Antibody Fv mutants against a DUF465 domain-containing protein from Roseobacteraceae

Target sequence: MSHVPHELAEDFPAQSDLIGRLSAEDPDFASLAEEYSTLNVRVYQADTYERPMEDLAEHELKKRRAFLKDEIYRRLVEA

Starting Fv, with heavy chain (HC) and light chain (LC) each numbered sequentially: VH: EVQLVESGGGLVQPGRSLRLSCAASGFTLSDYNTHWVRQAPGKGLEWVSGIDGAIAIIDYADSVKGRFTISRDNAKNSLYLQMNSLRAEDTALYYCAKSRGTLGGARNAFDYWGQGTLVTVSS VL: DIQMTQSPSSLSASVGDRVTITCRASQSIGSLLNWFQHKPGKAPKLLIYGAKWLQSGVPSRFSGSGSGTDFTLTISSLQPEDFATYYCQQFDPNYPYTFGQGTKLEIK

Computed backbone of the complex, before any changes:
């Protein structure tokens, strides 16, 4: 319960400082990162049965999470 | 120049159907999240439905689930709202709006809106 | 669903006044909140996104603050063109999007 996997700094450790700077300076990146984090917590809650979800609904959220992560990665590479 | 132009509104009896259209120009519709937002007379804004850009995940407000269907035609760069089983409380000015950022940015911050199309549901 | 409650529902103010409008979410939404201005006969206009970021073309007298459940829109020196209804809107990806009920700002 204390640790949510797939946090951005864990998945992109070489870009941890850049994530921090972009979140402070780039409004679009800041919103994107927060949307990802909020969605990631919800998926974790479903996976651990803290707040269960139907399998199809969870599958759709996981697809959205993967898409947001890919977009974050593109912005990190292009920064 | 970004433009969104709604059409298809009108007067319709309860229980009937209506299809709204939104023609987009100045941007590729599938690169952004796009939404329908409505305002009933004398009331505030109510989000109705949205479709994610590239991944096409669709969401609806509880008040319209099962009755309304959002869709898009990427070749025509157009967004649609099929409204079935219309009720008096669906009477509103319907706006089409696009997200501010491409894919995953501030995607529900609606930076460009159409002027709206009026739907009146009355006996 | 996340309820968004604005305060006040309406207020009167004079040109030059500092105006504060608040929005409260029924549960934490982080910074996933937008502010819109809406004038009769026109489309809504985005002012602030992500709680604090000023939209392009919006005058710097508008500012937003807050996180979690409590948010504020401030107009530092009210202008004649600012008389409108203002809406907050949450965009948490886990819930249907919802607007506050609106705050009508009128000339005193």
């Amino acid at each position: 319960m204390s640790h949510v996997p797939h946090e951005l700094a864990e998945d992109f450790p070489a870009q941890s400082d850049l994530i921090g700077r972009l979140s402070a300076e780039d409004p679009d990146f800041a919103s994107l990162a927060e949307e990802y984090s909020t969605l990631n917590v919800r998926v974790y809650q479903a996976d651990t049965y803290e707040r269960p979800m139907e399998d199809l609904a969870e599958h759709e959220l996981k697809k959205r999470r993967a898409f947001l992560k890919d977009e974050i990665y593109r912005r990190l590479v292009e920064a | 120049e970004v433009q969104l132009v709604e059409s298809g509104g009108g007067l319709v009896q309860p229980g009937r159907s209506l299809r709204l259209s939104c023609a987009a120009s100045g941007f590729t519709l599938s690169d952004y999240n796009t939404h329908w937002v409505r305002q009933a007379p004398g009331k505030g804004l109510e989000w109705v439905s949205g479709i994610d850009g590239a991944i096409a995940i669709i969401d609806y407000a509880d008040s319209v689930k099962g009755r309304f269907t959002i869709s898009r035609d990427n070749a025509k760069n157009s967004l649609y709202l099929q409204m079935n089983s219309l009720r008096a409380e669906d009477t509103a000015l319907y706006y089409c709006a696009k997200s501010r950022g491409t894919l995953g940015g501030a995607r529900n911050a609606f930076d460009y809106w159409g002027q709206g199309t009026l739907v009146t549901v009355s006996s | 669903d996340i309820q968004m409650t604005q305060s006040p529902s309406s207020l009167s103010a004079s040109v030059g006044d500092r105006v504060t409008i608040t929005c409260r979410a029924s549960q934490s939404i982080g910074s996933l909140l937008n502010w819109f201005q809406h004038k009769p006969g026109k489309a809504p206009k985005l002012l602030i996104y992500g709680a604090k970021w000023l939209q392009s073309g919006v005058p710097s007298r508008f500012s937003g603050s807050g996180s979690g459940t409590d948010f504020t829109l401030t107009i530092s020196s009210l202008q004649p063109e600012d008389f409108a209804t203002y809406y907050c809107q949450q965009f948490d990806p886990n819930y249907p999007y919802t607007f506050g009920q609106g705050t009508k700002l009128e000339i005193k």

All structures and binding changes here are computed predictions, not measurements.

1. HC p.Ile57Val/HC p.Arg107Lys/LC p.Leu32Ile sharply lowers predicted affinity relative to the starting design, which remains the reference. In the reference, HC Ile57 (CDR-H2) packs against target Arg64, HC Arg107 (CDR-H3) brings a like charge near that arginine, and LC Leu32 (CDR-L1) lies against target Glu34 and Thr38. The mutant has no reliable pose. Although all three mutations are conservative, a shorter or differently branched side chain may spoil a close fit.

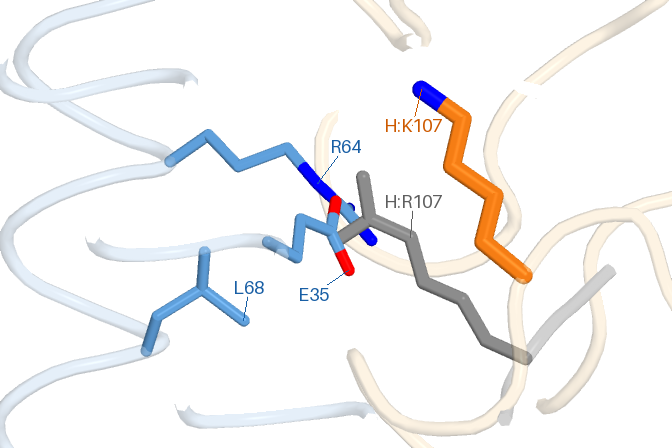
HC p.Arg107Lys near target Glu35, Arg64 and Leu68, with the old side chain gray, the new one orange and target residues blue. Only one of the repeated predictions is pictured each time, with dashes for its possible hydrogen bonds; the text goes by what most predictions agree on, which may be fewer bonds.

2. With LC p.Leu32Val/LC p.Pro93Leu, predicted binding comes out far weaker than for the reference. LC Leu32 and LC Pro93 (CDR-L3) together cover target Glu34, Glu35 and Thr38, whereas the mutant cannot be placed with confidence. Valine has less reach than leucine, and losing proline may loosen the loop.

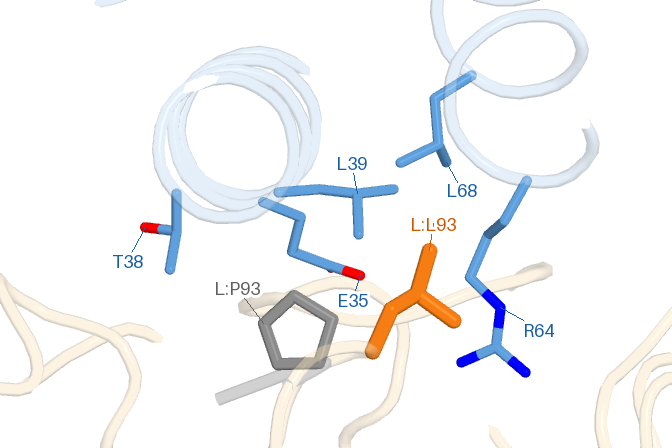
LC p.Pro93Leu laid onto the reference pose, near target Glu35, Thr38 and Leu39.

3. The model gives HC p.Gly104Thr/HC p.Ala106Tyr impaired binding to the target. Both CDR-H3 residues only graze it in the reference, HC Gly104 at target Leu32 and Leu68, and HC Ala106 at target Asp28, Ser31 and Glu35. No dependable pose emerges with the larger side chains, possibly because they crowd the loop.

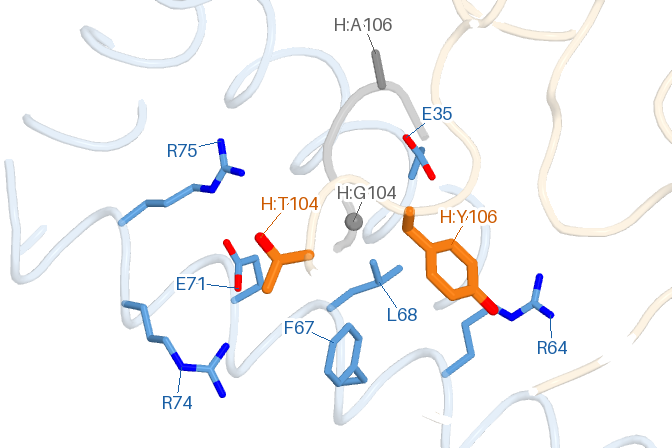
HC p.Gly104Thr/HC p.Ala106Tyr laid onto the reference pose, near target Glu35, Phe67, Leu68 and Glu71.

4. The predicted interface of HC p.Leu103Arg/LC p.Phe91Tyr is better than that of the reference, and this mutant becomes the new reference. LC Tyr91 (CDR-L3) keeps the phenylalanine's packing on target Glu35 and adds a hydrogen bond to target Ser31. LC Leu32 also gains contact with target Glu35. HC Leu103 (CDR-H3) only brushed target Phe67, Glu71 and Arg75, and its replacement sits near the like charge of target Arg74. The added hydroxyl is the more obvious chemical explanation, but neither mutation is tested alone.

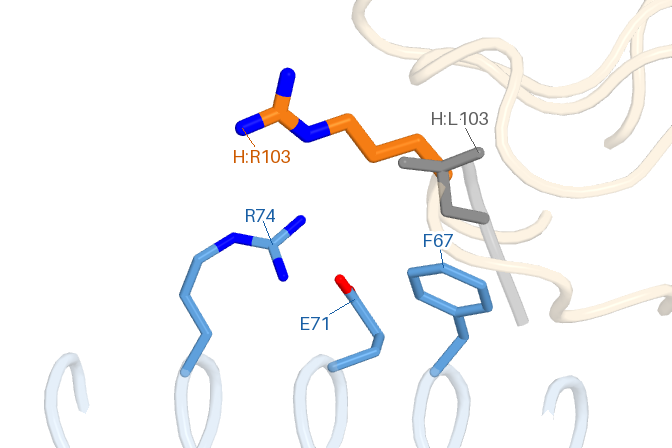
HC p.Leu103Arg beside target Phe67, Glu71 and Arg74.

5. LC p.Ile29Leu/LC p.Tyr91Asn/LC p.Asp92Val yields a binder expected to grip the target far less firmly than the reference. LC Ile29 and LC Asp92 make only marginal contact, with target Glu34 and Thr38 respectively. The mutant's pose is uncertain. Asparagine can form hydrogen bonds, but probably lacks the reach and ring surface that let LC Tyr91 engage both target Ser31 and Glu35.

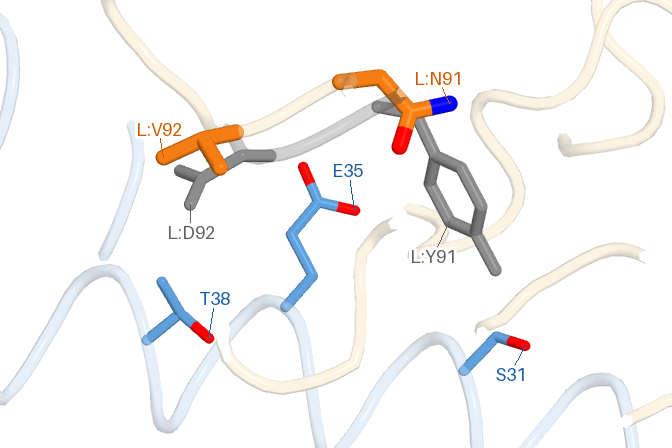
LC p.Tyr91Asn/LC p.Asp92Val near target Ser31, Glu35 and Thr38.

6. HC p.Ala56Gly/LC p.Leu32Tyr greatly reduces predicted affinity. HC Ala56 (CDR-H2) has no consistent target contact, while LC Leu32 fits against target Glu34, Glu35 and Thr38. The model finds no convincing pose for the mutant. Tyrosine may be too bulky for that stretch of helix, and glycine could also make CDR-H2 more flexible.

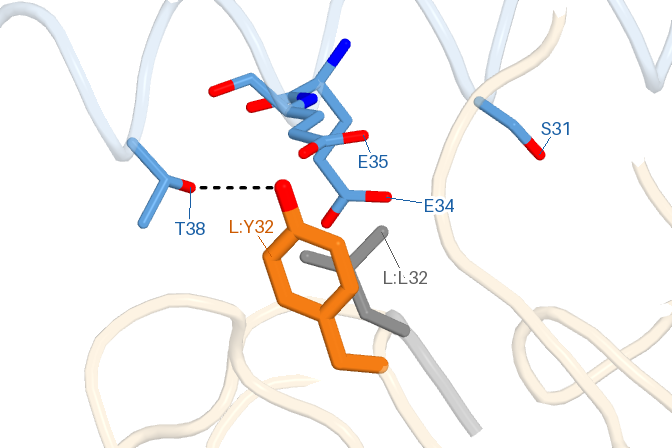
LC p.Leu32Tyr near target Ser31, Glu34, Glu35 and Thr38.

7. With HC p.Arg100Tyr/LC p.Tyr95His, modelled binding is much weaker than for the reference. At HC position 100 (CDR-H3), a salt bridge to target Asp28 gives way to simple packing. LC Tyr95 (CDR-L3) hydrogen-bonded to target Arg51, but the shorter histidine holds no lasting contact. HC Arg107 leaves target Arg64 and pairs with target Asp28, while the backbone hydrogen bond between HC Asn108 and target Glu35 disappears, as does LC Leu32's packing on target Thr38. The substitute salt bridge apparently cannot offset these losses.

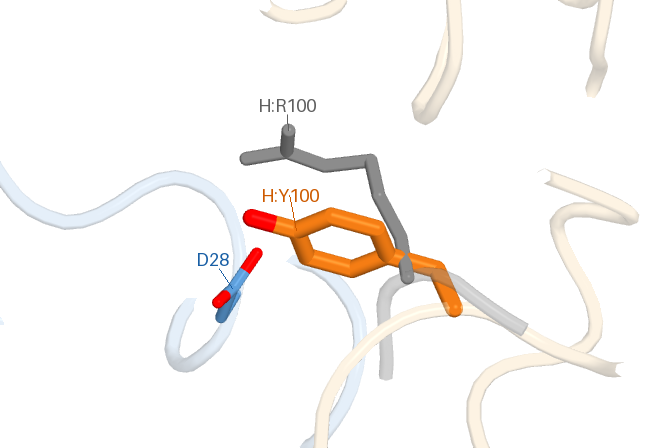
HC p.Arg100Tyr beside target Asp28.

8. The prediction for HC p.Asn108His/LC p.Leu32His is severely impaired binding. Both original residues meet target Glu35, HC Asn108 (CDR-H3) through a backbone hydrogen bond and LC Leu32 through packing. The mutant settles into no clear pose, perhaps because two rigid, polar rings fit poorly around that glutamate.

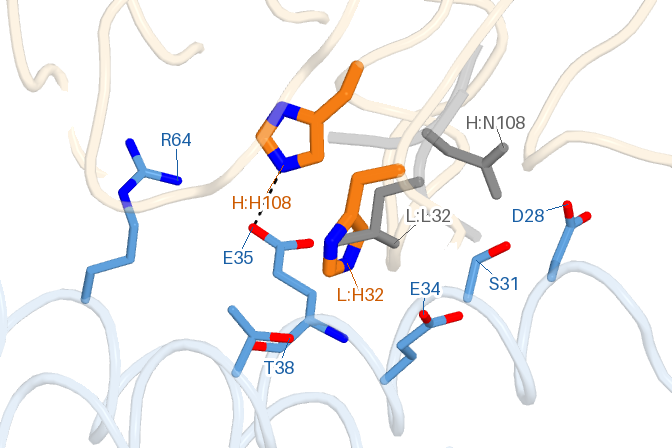
HC p.Asn108His/LC p.Leu32His near target Asp28, Glu34, Glu35 and Thr38.

9. The computed interface of HC p.Ile57Phe/HC p.Ala106Arg/LC p.Pro93Tyr is far worse than that of the reference. HC Phe57 spreads over target Glu60, Lys63, Arg64 and Phe67, where isoleucine only skimmed target Arg64. HC Arg106 gains a salt bridge and a hydrogen bond to target Asp28, but approaches the like charge of target Arg75. LC Tyr93 reaches target Arg64 and Leu68 while giving up the proline's contact with target Thr38. Meanwhile, hydrogen bonds vanish between HC Asn108 and target Glu35, LC Ser31 and target Glu34, and LC Tyr91 and target Ser31. The added bulk seems to buy packing at the expense of these polar contacts.

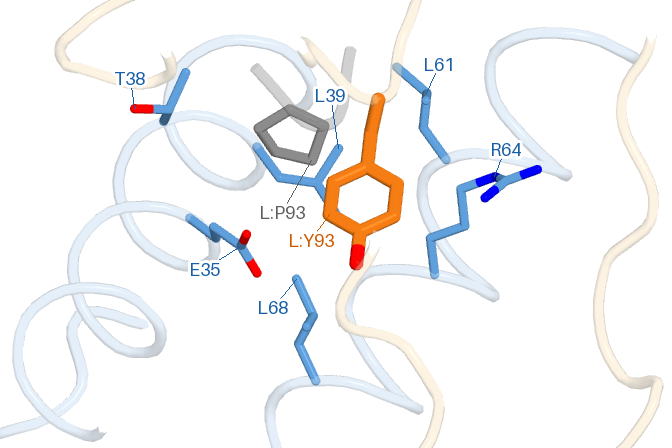
LC p.Pro93Tyr among target Glu35, Thr38, Leu39, Arg64 and Leu68.

10. LC p.Ile29Val/LC p.Ser31Lys/LC p.Tyr49Arg yields a binder predicted to grip the target more firmly, and it takes over as the reference. LC Arg49, in the framework, retains the tyrosine's packing on target Pro27 and adds a salt bridge to target Asp28. In CDR-L1, LC Lys31 preserves the backbone hydrogen bond to target Glu34, and LC Val29 still only grazes that residue. HC Ile55 gains packing on target Lys63, and LC Trp53 on target Ala24 and Glu25. Extra positive charge plausibly suits this acidic patch, though the gain belongs to the three mutations together.

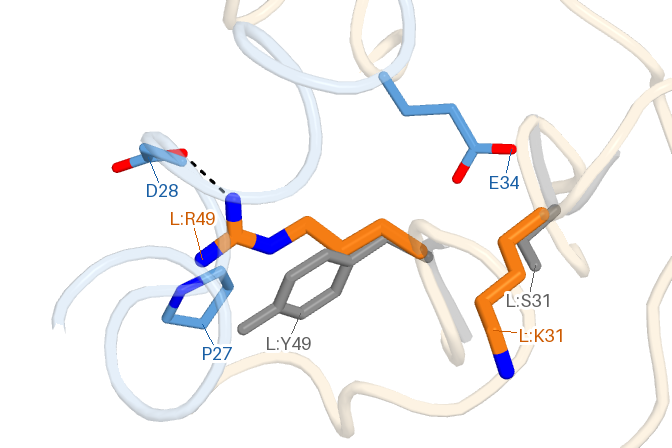
LC p.Ser31Lys/LC p.Tyr49Arg beside target Pro27, Asp28 and Glu34.

11. HC p.Ile57Asn/LC p.Val29Arg/LC p.Tyr91Leu lowers predicted affinity by a wide margin. In the reference, HC Ile57 rests on target Glu60 and Arg64, LC Val29 hardly reaches target Glu34, and LC Tyr91 engages target Ser31 and Glu35. No trustworthy pose is found for the mutant. Asparagine offers less nonpolar surface, leucine cannot supply the tyrosine's hydrogen bond, and arginine may disturb CDR-L1.

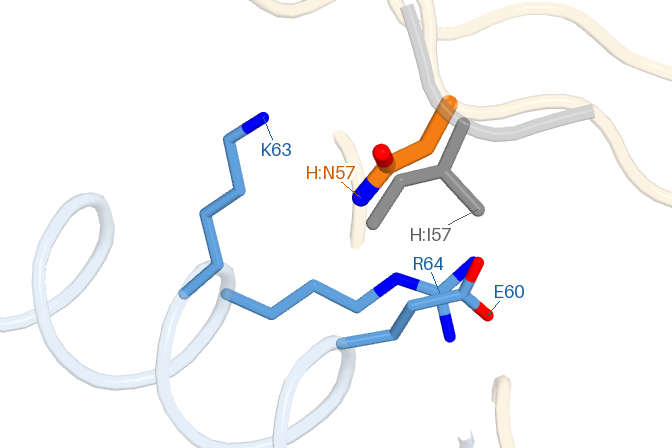
HC p.Ile57Asn laid onto the reference pose, near target Glu60, Lys63 and Arg64.

12. With LC p.Gly30Asn/LC p.Pro96Leu, predicted binding comes out far weaker, and the Fv adopts a different pose. LC Gly30 (CDR-L1) lightly touched target Glu34, but asparagine makes no stable contact. LC Pro96 (CDR-L3) had none, and leucine only brushes target Arg51. Such small contact changes do not explain the loss; the glycine and proline may instead maintain loop shape.

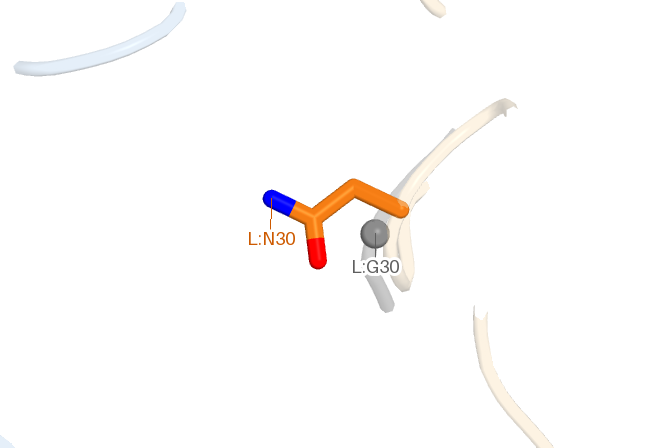
LC p.Gly30Asn, with the reference laid onto the new pose and no target residue close enough to draw.

13. Modelling of HC p.Asp59Gly/LC p.Gly30Asn shows greatly impaired binding. HC Asp59 (CDR-H2) formed a salt bridge with target Arg64 in the starting design but has no regular contact in the reference, and LC Gly30 is peripheral. The mutant lacks a reliable pose, which direct contacts do not account for. Sharing LC p.Gly30Asn with mutant 12 casts suspicion on that mutation without isolating it.

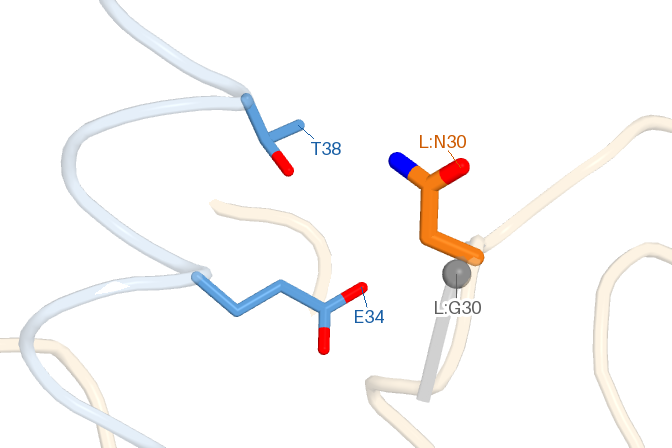
LC p.Gly30Asn laid onto the reference pose, near target Glu34 and Thr38.

14. The modelled interface of HC p.Asp52Tyr/LC p.Arg49Leu/LC p.Trp53Asn is much worse than that of the reference. The mutations remove the charges behind two salt bridges, HC Asp52 (CDR-H2) to target Arg64 and LC Arg49 to target Asp28. They also remove the LC Trp53 ring (CDR-L2) that covers target Ala24, Glu25 and Pro27. Losing anchors on both chains probably explains why no firm pose is found.

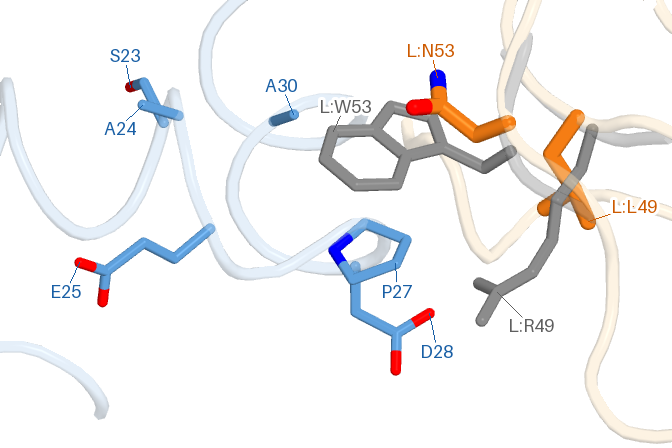
LC p.Arg49Leu/LC p.Trp53Asn laid onto the reference pose, near target Ala24, Glu25, Pro27 and Asp28.

15. HC p.Ile55Leu/HC p.Ile57Phe/LC p.Lys31Ile yields a binder expected to hold the target less firmly, in a shifted pose. HC Ile55 (CDR-H2) packed against target Lys63, Arg64 and Phe67, whereas leucine keeps no steady contact. HC Phe57 retains target Arg64 but loses target Glu60. LC Ile31 lies on target Pro27 and Ala30 instead of hydrogen-bonding to target Glu34. The salt bridge from HC Asp52 to target Arg64 and the bond between HC Asn108 and target Glu35 also go, suggesting that the new nonpolar contacts are a poor trade.

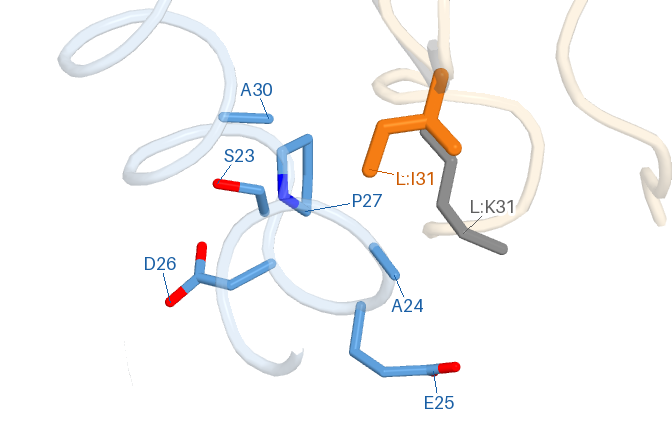
LC p.Lys31Ile near target Pro27 and Ala30, with the reference laid onto the new pose.

16. LC p.Arg49Tyr/LC p.Tyr91Arg/LC p.Pro93Tyr cuts predicted affinity steeply. Restoring tyrosine at LC position 49 removes the charge that pairs with target Asp28. The other mutations replace the ring that meets target Ser31 and Glu35 and the proline that fits against target Glu35, Thr38 and Leu39. The pose is unresolved. Arginine might seem suited to target Glu35, but this site may depend more on shape than on charge.

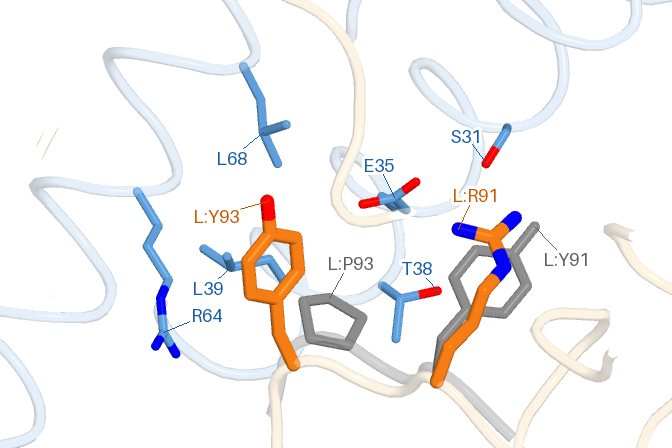
LC p.Tyr91Arg/LC p.Pro93Tyr laid onto the reference pose, near target Ser31, Glu35, Thr38 and Leu39.

17. With LC p.Gly30His/LC p.Leu32Asn, computed binding is far weaker than for the reference. Histidine adds bulk where glycine just reaches target Glu34, and asparagine puts a polar amide where leucine packs on target Glu34, Glu35 and Thr38. The mutant cannot be positioned confidently, consistent with CDR-L1 needing both its shape and its nonpolar contact.

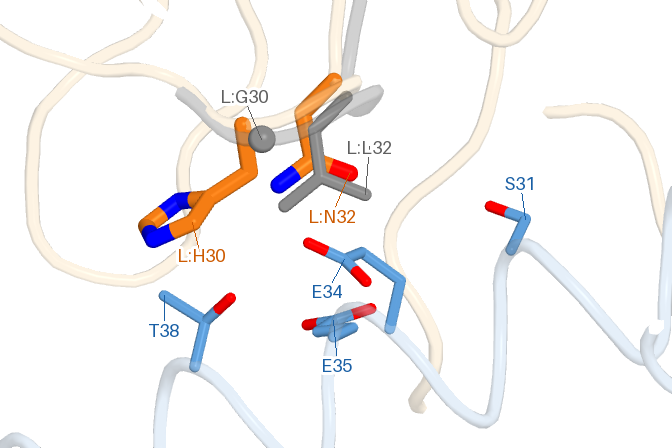
LC p.Gly30His/LC p.Leu32Asn near target Ser31, Glu34, Glu35 and Thr38.

The best design overall is mutant 10, which carries HC p.Leu103Arg/LC p.Ile29Val/LC p.Ser31Lys/LC p.Tyr49Arg/LC p.Phe91Tyr. It is predicted to bind far better than the starting design, with a confidently modelled interface.

Final sequence: VH: EVQLVESGGGLVQPGRSLRLSCAASGFTLSDYNTHWVRQAPGKGLEWVSGIDGAIAIIDYADSVKGRFTISRDNAKNSLYLQMNSLRAEDTALYYCAKSRGTRGGARNAFDYWGQGTLVTVSS VL: DIQMTQSPSSLSASVGDRVTITCRASQSVGKLLNWFQHKPGKAPKLLIRGAKWLQSGVPSRFSGSGSGTDFTLTISSLQPEDFATYYCQQYDPNYPYTFGQGTKLEIK

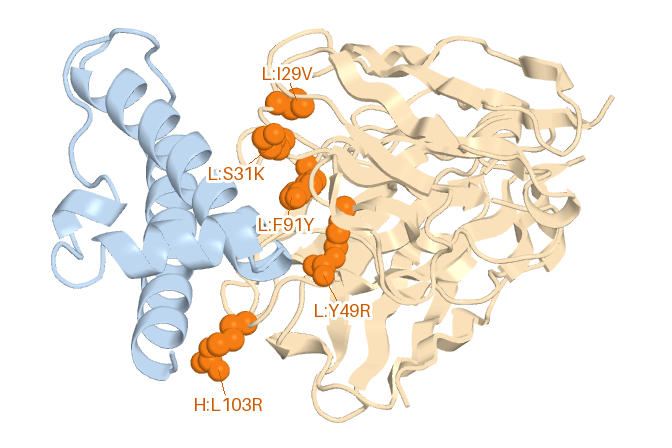
The final complex, with the target pale blue, the binder pale orange and side chains that differ from the start as orange spheres.

The predictions favor a binder that holds three mostly helical patches of this target. Because every mutant combines mutations, the preferences at single positions are inferences.

Around target Asp28, they favor positive charge from HC Arg100 and LC Arg49, a hydrogen bond from HC Asn108, and a broad ring at LC Trp53 over target Ala24, Glu25 and Pro27. From target Ser31 to Arg42, they favor close fit: LC Leu32 and LC Pro93 for packing, LC Tyr91 for its ring and hydroxyl, and backbone hydrogen bonds involving LC Lys31, LC Asn94, HC Arg107 and HC Asn108. LC Tyr95 extends this patch to target Arg51 in a loop. Around target Arg64, they favor an acidic HC Asp52 with branched, nonpolar HC Ile55 and HC Ile57 alongside.

The changes to avoid are replacing LC Leu32, even conservatively, substituting LC Gly30 or LC Pro93, removing the aromatic ring at LC position 91, and giving up the salt bridges to target Asp28 and Arg64. Extra bulk is also disfavored where its new contacts come at the cost of existing hydrogen bonds.